Designing a minibinder against a DUF6917 domain-containing protein

The starting design is a 65-residue minibinder that lays a strand and a helix against its target, a DUF6917 domain-containing protein. All structures and outcomes here come from computational prediction, not measurement, and real binding may differ.

Starting design: SEYPSARLLYEPRKGLSKKIRDFISSMIDARAEEALEEAKEGLGASKEEIEAAKKRAKEILAKAQ

Target: MKPSGADAKLSDQPRVEPHDGGILDTKAPYYAKRPVPGVVVAVLDARAKARRLELTVHPSRAILKGEVHELLATDEAEARRNAIVNRVSYLACVEITKSGMVLIHDRVVVKGRTLGHVIGFDETHAPNHANIVIRIAGEFRTGRELGLELEDEVSFEMEAGPVNIFD

Modelled complex:
Amino acid sequence: MKPSGADAKLSDQPRVEPHDGGILDTKAPYYAKRPVPGVVVAVLDARAKARRLELTVHPSRAILKGEVHELLATDEAEARRNAIVNRVSYLACVEITKSGMVLIHDRVVVKGRTLGHVIGFDETHAPNHANIVIRIAGEFRTGRELGLELEDEVSFEMEAGPVNIFD
Amino acid sequence: SEYPSARLLYEPRKGLSKKIRDFISSMIDARAEEALEEAKEGLGASKEEIEAAKKRAKEILAKAQ
Repeated sequence: MKPSGADAKLSDQPRVEPHDGGILDTKAPYYAKRPVPGVVVAVLDARAKARRLELTVHPSRAILKGEVHELLATDEAEARRNAIVNRVSYLACVEITKSGMVLIHDRVVVKGRTLGHVIGFDETHAPNHANIVIRIAGEFRTGRELGLELEDEVSFEMEAGPVNIFD
Repeated sequence: SEYPSARLLYEPRKGLSKKIRDFISSMIDARAEEALEEAKEGLGASKEEIEAAKKRAKEILAKAQ
């Protein structure tokens, strides 16, 4: 934890760092991004075990309303941006309903359940360059197997607590 | 030790715009090409299974008009 400076009256009061282990003061809205919502427009049901998916180096992606993104999952513990992912499952095509930023480590939430966290983006297959890859929170399942349904709202929500988007 | 990539599209929304239908169609093509590359390396489904899965996915998409 880093101590606050001598400028306490300059509104450094609500923050305590580092926030690892639950000491994060969540009253810092100037650093938060709003959730990015989308809706499931197609449910997918496929896997690959040797995909050699090259995730980009970028820790974030600006996403516009009306864009469609393919949502993929992996269970590989070493998966991260700027890495190769081999085990993937295909979850859904999601149409974005409000523009915003999707960050590495964002929670991906459907019906109040966290499916996983964003680990990177894939641009290997234009025009599908807007693929979003998550590390699955539970068992390695496809969109059909997870029970995703058409019109389900998918939300990309900033993770509570400290995150390192440059990781 | 992974499942083969034999089925792509499970269920598309009906009444999709041309833009979204084109995206899904392109995704089906890309996934079939990926599966064929795995098949050349002895992984996953056979070429015949992949082509049948691609055809089925395109039929599912077409019926969702």

The binder's strand pairs with target V41 to A46 through backbone hydrogen bonds, flanked by salt bridges from binder R7 to target D45 and from binder R13 to target E95 and E151. Its helix rests I20, F23 and M27 on a patch including target L44, V68 and C93. Below, target residues are always marked as such; all others are the binder's.

1. How would E2→L, Y10→F, I24→D and L43→Q change engagement with the target? Result: They greatly weaken predicted engagement. Y10 lies against target V43 and R144, and L43 against target K49, but the variant cannot be placed reliably. One possible cause is the charge that D24 brings near the nonpolar target A42 and C93.

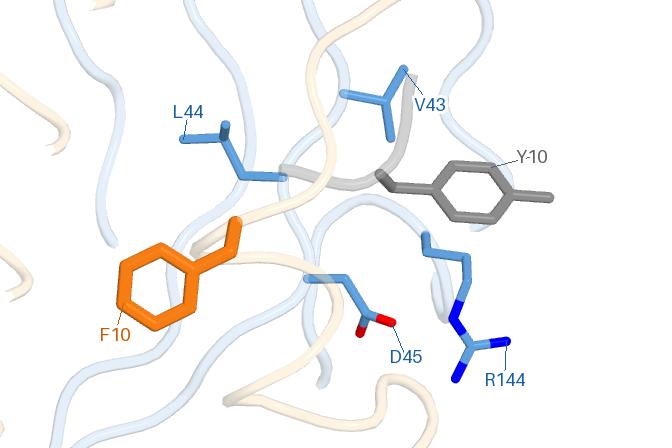
Y10→F, overlaid on the earlier pose near target V43 and R144, with the old side chain gray, the new one orange and target residues blue. These views use one predicted model apiece and draw its polar contacts as dashes; only those that persist from model to model count as bonds in the text.

2. Would a design with E2→Y, E11→A, I24→V and E38→D outcompete the running best? Result: No, it is expected to lose badly. Of the original residues, only E11 makes substantial contact, pairing with the backbone of target V43 and leaning on target L150. Alanine may be too short to reach that leucine, though no dependable binding geometry emerges to confirm this.

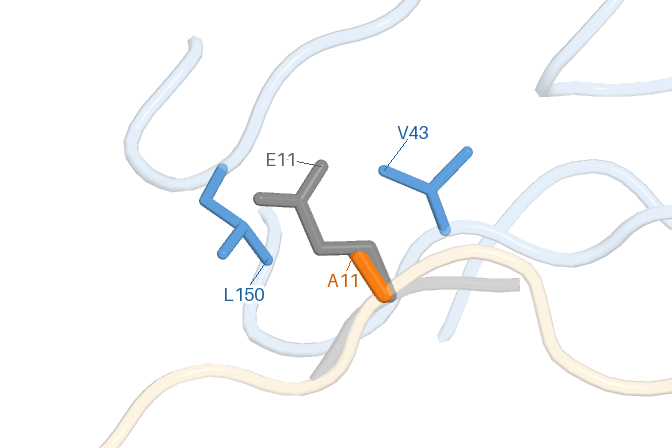
E11→A beside target V43 and L150.

3. Are L8→V and R13→H together a gain-of-affinity change? Result: No, predicted affinity falls sharply. The variant's position on the target is uncertain. Histidine is shorter than arginine and mostly uncharged, so it probably cannot keep either of R13's salt bridges to target E95 and E151.

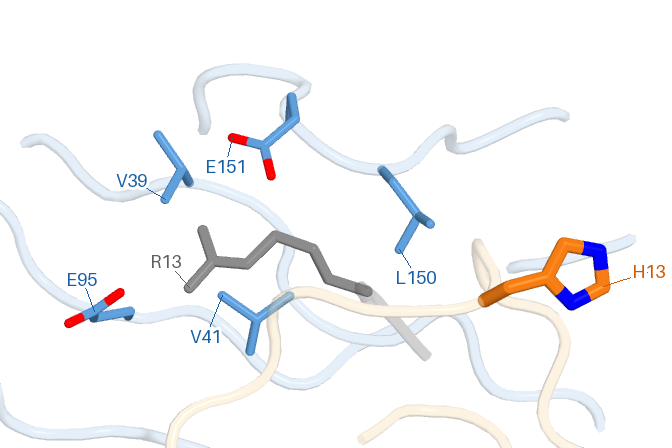
R13→H, overlaid on the earlier pose near target V41, E95 and E151.

4. What would E11→S and L16→Y do to engagement? Result: Modelled engagement is much weaker. No trustworthy complex emerges. Serine may give up E11's contact with target L150, or tyrosine may be too bulky where L16 brushes target V41; the two effects cannot be separated.

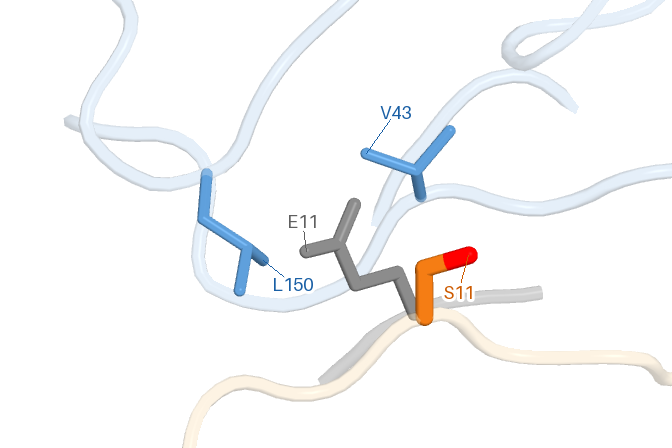
E11→S beside target V43 and L150.

5. Would the P12→T, R13→Y design beat the running best to the target? Result: No, it is predicted to lose. T12 gains contact with target A42 and a hydrogen bond to the backbone of target V41. Y13 still touches target V41 and L150 but lacks arginine's backbone pairing and both salt bridges, losses that plausibly outweigh the gains.

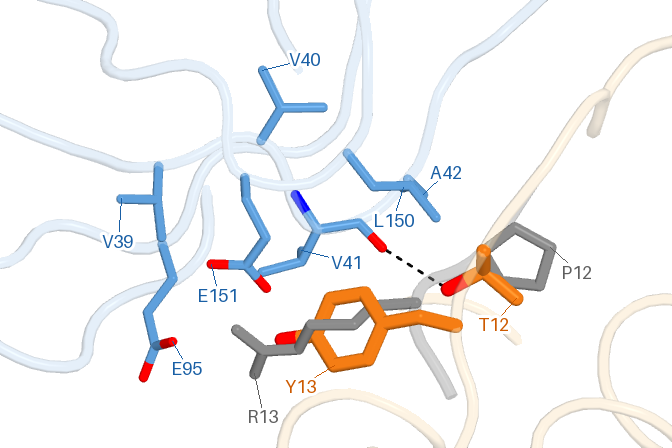
P12→T and R13→Y among target V41, A42, E95, L150 and E151.

6. Do A30→N and E34→I raise affinity? Result: Yes, predicted affinity improves, and this design becomes the running best. Both positions lose contact with target H125, and I34 rests against target R51 without glutamate's salt bridge. These changes are mostly losses and do not explain the improvement.

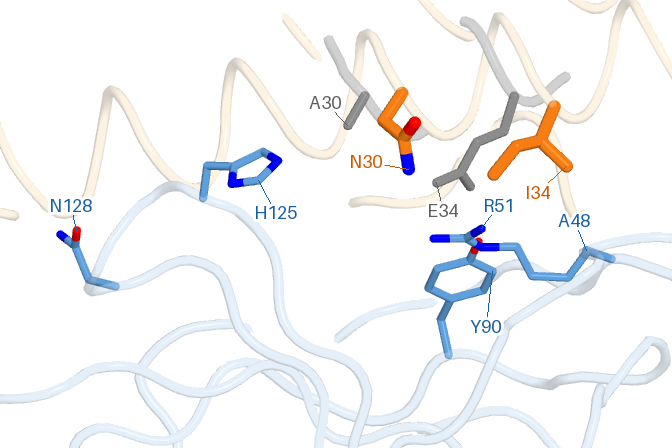
A30→N and E34→I near target R51 and H125.

7. How would Y3→Q, P4→R, K19→S and E38→I affect engagement? Result: They severely weaken computed engagement. The variant has no reliable placement. Plausibly, glutamine replaces Y3's ring poorly against target R47, R4 adds positive charge near a basic stretch, and isoleucine cannot supply E38's hydrogen bonds to the backbone of target K49 and A50.

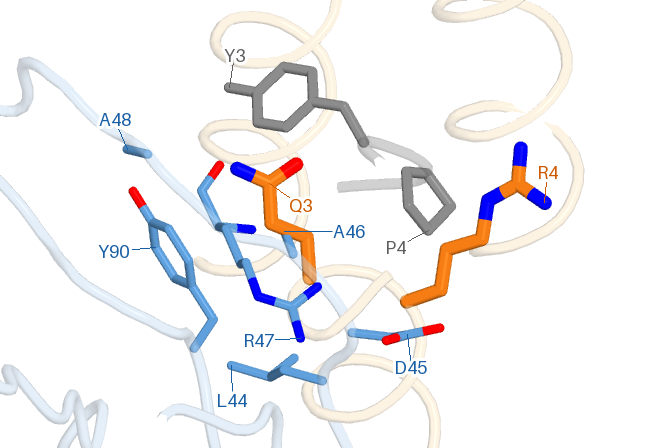
Y3→Q and P4→R, overlaid on the earlier pose near target D45, A46 and R47.

8. Would a design with R13→K, I20→A, I34→E and E41→R outcompete the running best? Result: Yes, it is expected to, and all four substitutions carry forward alongside N30. K13 keeps the backbone pairing with target V41 and the salt bridge to target E151, though not the one to target E95. A20 only grazes target V68. The restored E34 regains its bonds to target R51 and H125, while R41 hydrogen-bonds to the backbone of target A50 and lies against target R52 despite their like charges. No single substitution can take the credit.

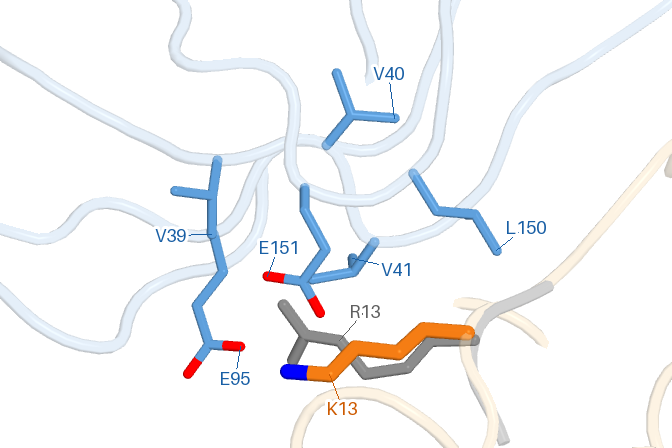
R13→K among target V41, E95, L150 and E151.

9. Is A20→R a gain-of-affinity substitution? Result: No, it greatly reduces predicted affinity. A20 sits near target V68 and E95, and although arginine could in principle pair with that glutamate, no convincing complex forms. Since both isoleucine and alanine fit here, a long, charged side chain probably crowds the site.

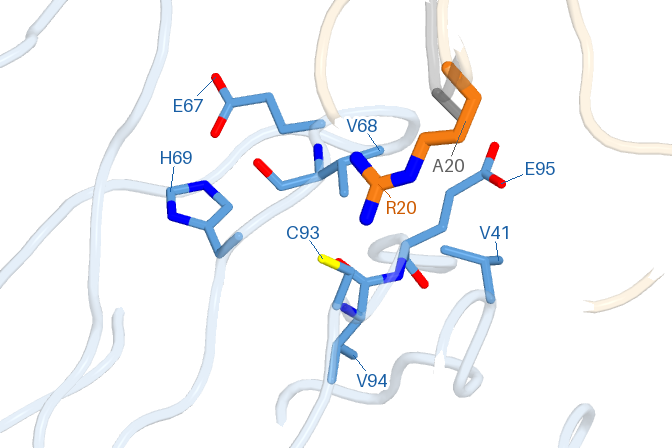
A20→R, overlaid on the earlier pose near target V68, C93 and E95.

10. How would E11→F, E38→Q and R41→L change engagement? Result: Predicted engagement drops steeply. F11 touches target A42 instead of target L150 and loses the backbone pairing with target V43. Q38 and L41 give up hydrogen bonds to the backbone of target R51 and A50, respectively. The binder seems to loosen along both strand and helix, despite a new bond from S17 to target E95.

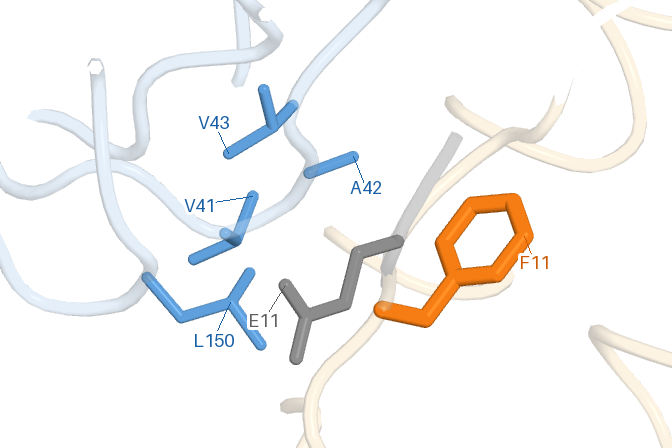
E11→F beside target A42, V43 and L150.

11. Would the E11→N, F23→I, E38→I design win out over the running best? Result: No, it is predicted to fall far behind. The binder shifts, N11 no longer pairs with target V43, and I38 loses the hydrogen bond to target R51. I23 meets target V68 and N128 but abandons target H69, E70, C93 and H129, suggesting that it covers this patch less well than a ring.

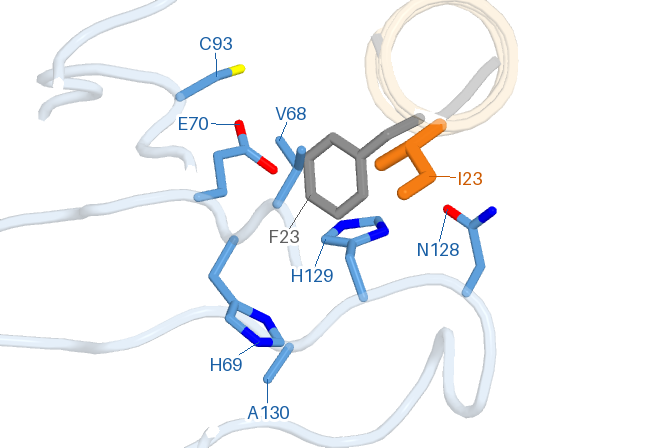
F23→I among target V68, H69, C93, N128 and H129.

12. Does P12→V increase affinity? Result: Yes, computed affinity improves, and V12 joins the running best. Proline only skims target V41, A42 and L150, whereas valine settles onto target A42. Valine also suits a strand better than proline does, which may help offset a few contacts lost elsewhere.

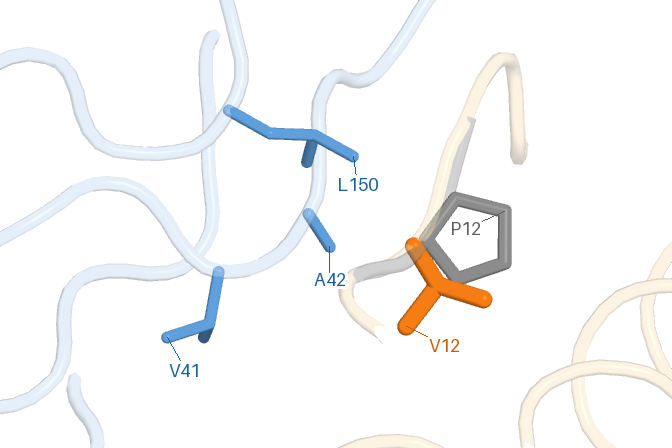
P12→V beside target V41, A42 and L150.

13. How would L9→F alter engagement? Result: It weakens modelled engagement by a wide margin. F9 presses on target L44, which leucine hardly reaches, but V12 loses contact with target A42. The larger ring may disturb the fit between the paired strands.

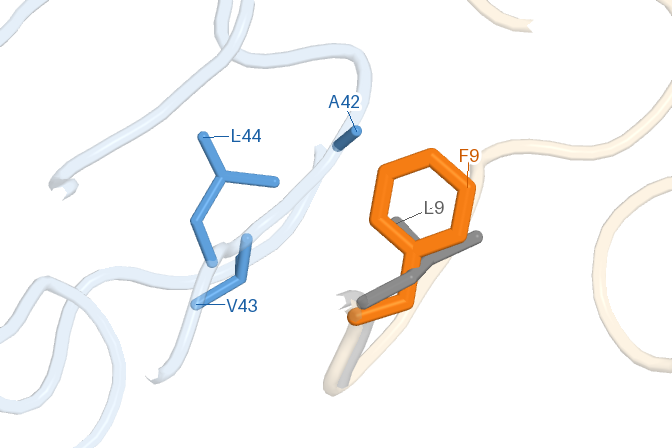
L9→F beside target A42, V43 and L44.

14. Would the Y10→V design outcompete the running best? Result: Plausibly not; they are predicted to be evenly matched, so Y10 stays. Valine keeps the backbone pairing with target V43 and still rests on target V43 and R144. Although a few contacts lapse elsewhere, the aromatic ring appears dispensable.

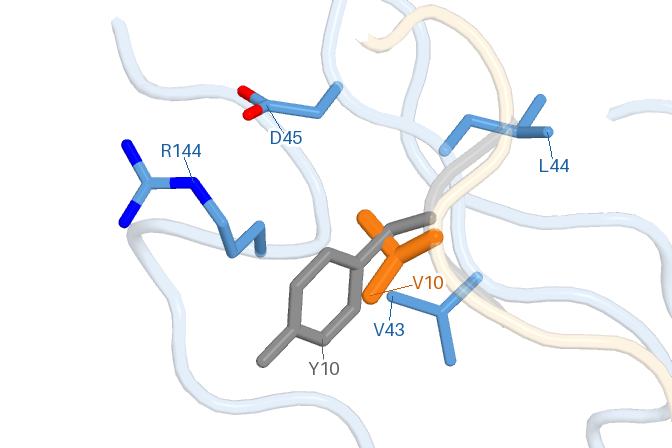
Y10→V beside target V43 and R144.

15. Is F23→Y a gain-of-affinity substitution? Result: No, predicted affinity is about unchanged, and F23 is kept. Tyrosine stays against target V68, H69 and H129, trading packing on target E70 and C93 for hydrogen bonds to the backbone of target E70 and A130. Those bonds may only repay the cost of removing water from the hydroxyl.

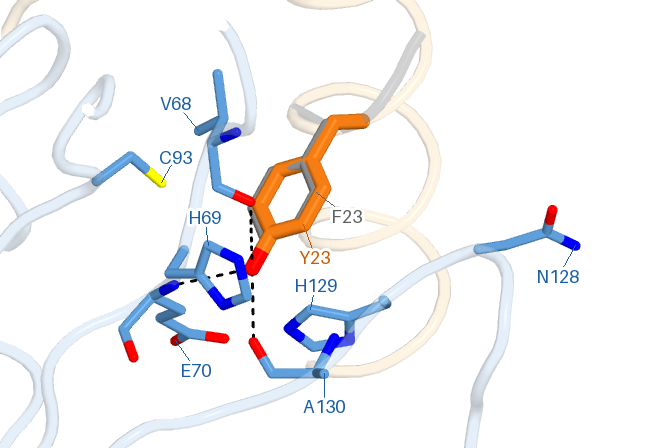
F23→Y among target V68, E70, H129 and A130.

16. How would L8→V, F23→W and R31→W change engagement? Result: They strengthen predicted engagement, and all three are kept. V8 preserves the backbone pairing with target D45. W23 lies against target V68, N128 and H129 and hydrogen-bonds to the backbone of target V68, which phenylalanine's ring cannot do. W31 gives up arginine's bonds to target E70 and H129, but sits on target A46 and Y90 and removes a positive charge near target R51. Either tryptophan could contribute, but neither is tested alone.

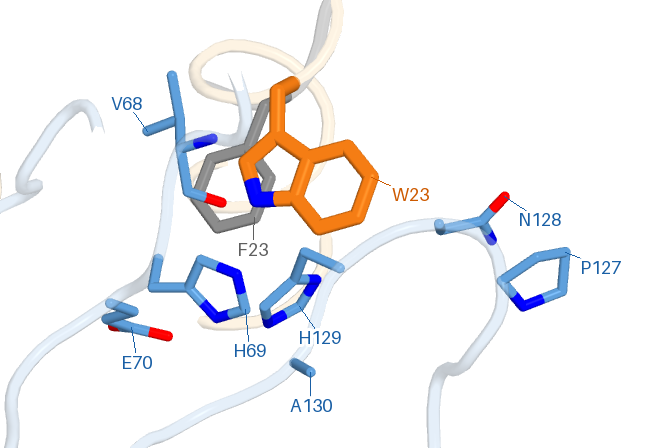
F23→W among target V68, N128 and H129.

Design 16 is the best overall and is predicted to bind far better than the start. It carries L8→V, P12→V, R13→K, I20→A, F23→W, A30→N, R31→W and E41→R.

Final design: SEYPSARVLYEVKKGLSKKARDWISSMIDNWAEEALEEAKRGLGASKEEIEAAKKRAKEILAKAQ

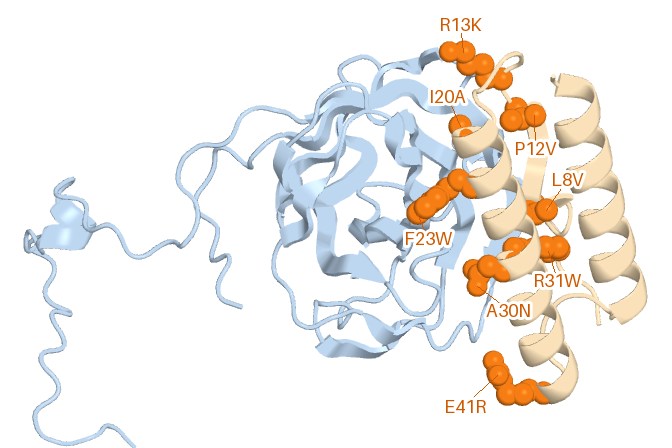
The whole final complex, with the target pale blue, the binder pale orange and side chains that differ from the start as orange spheres.

Against this target, the predictions favor a binder whose residues 7 to 13 pair with the backbone of target V41 to D45. Valine at 12 is the one substitution that helps on its own. Position 10 accepts tyrosine or valine, and position 13 appears to want lysine or arginine facing target E151. Every design that replaces E11 fares much worse, though always with other substitutions present.

On the helix, the predictions favor an aromatic ring at 23 against target V68 and H129. The best design also sets M27 on target L44 and W31 on target Y90, and holds the loop from target K49 to R52 with E34, E38 and R41. The clearest things to avoid are phenylalanine at 9 and arginine at 20; combined substitutions also caution against losing the positive charge at 13 or the glutamate at 38.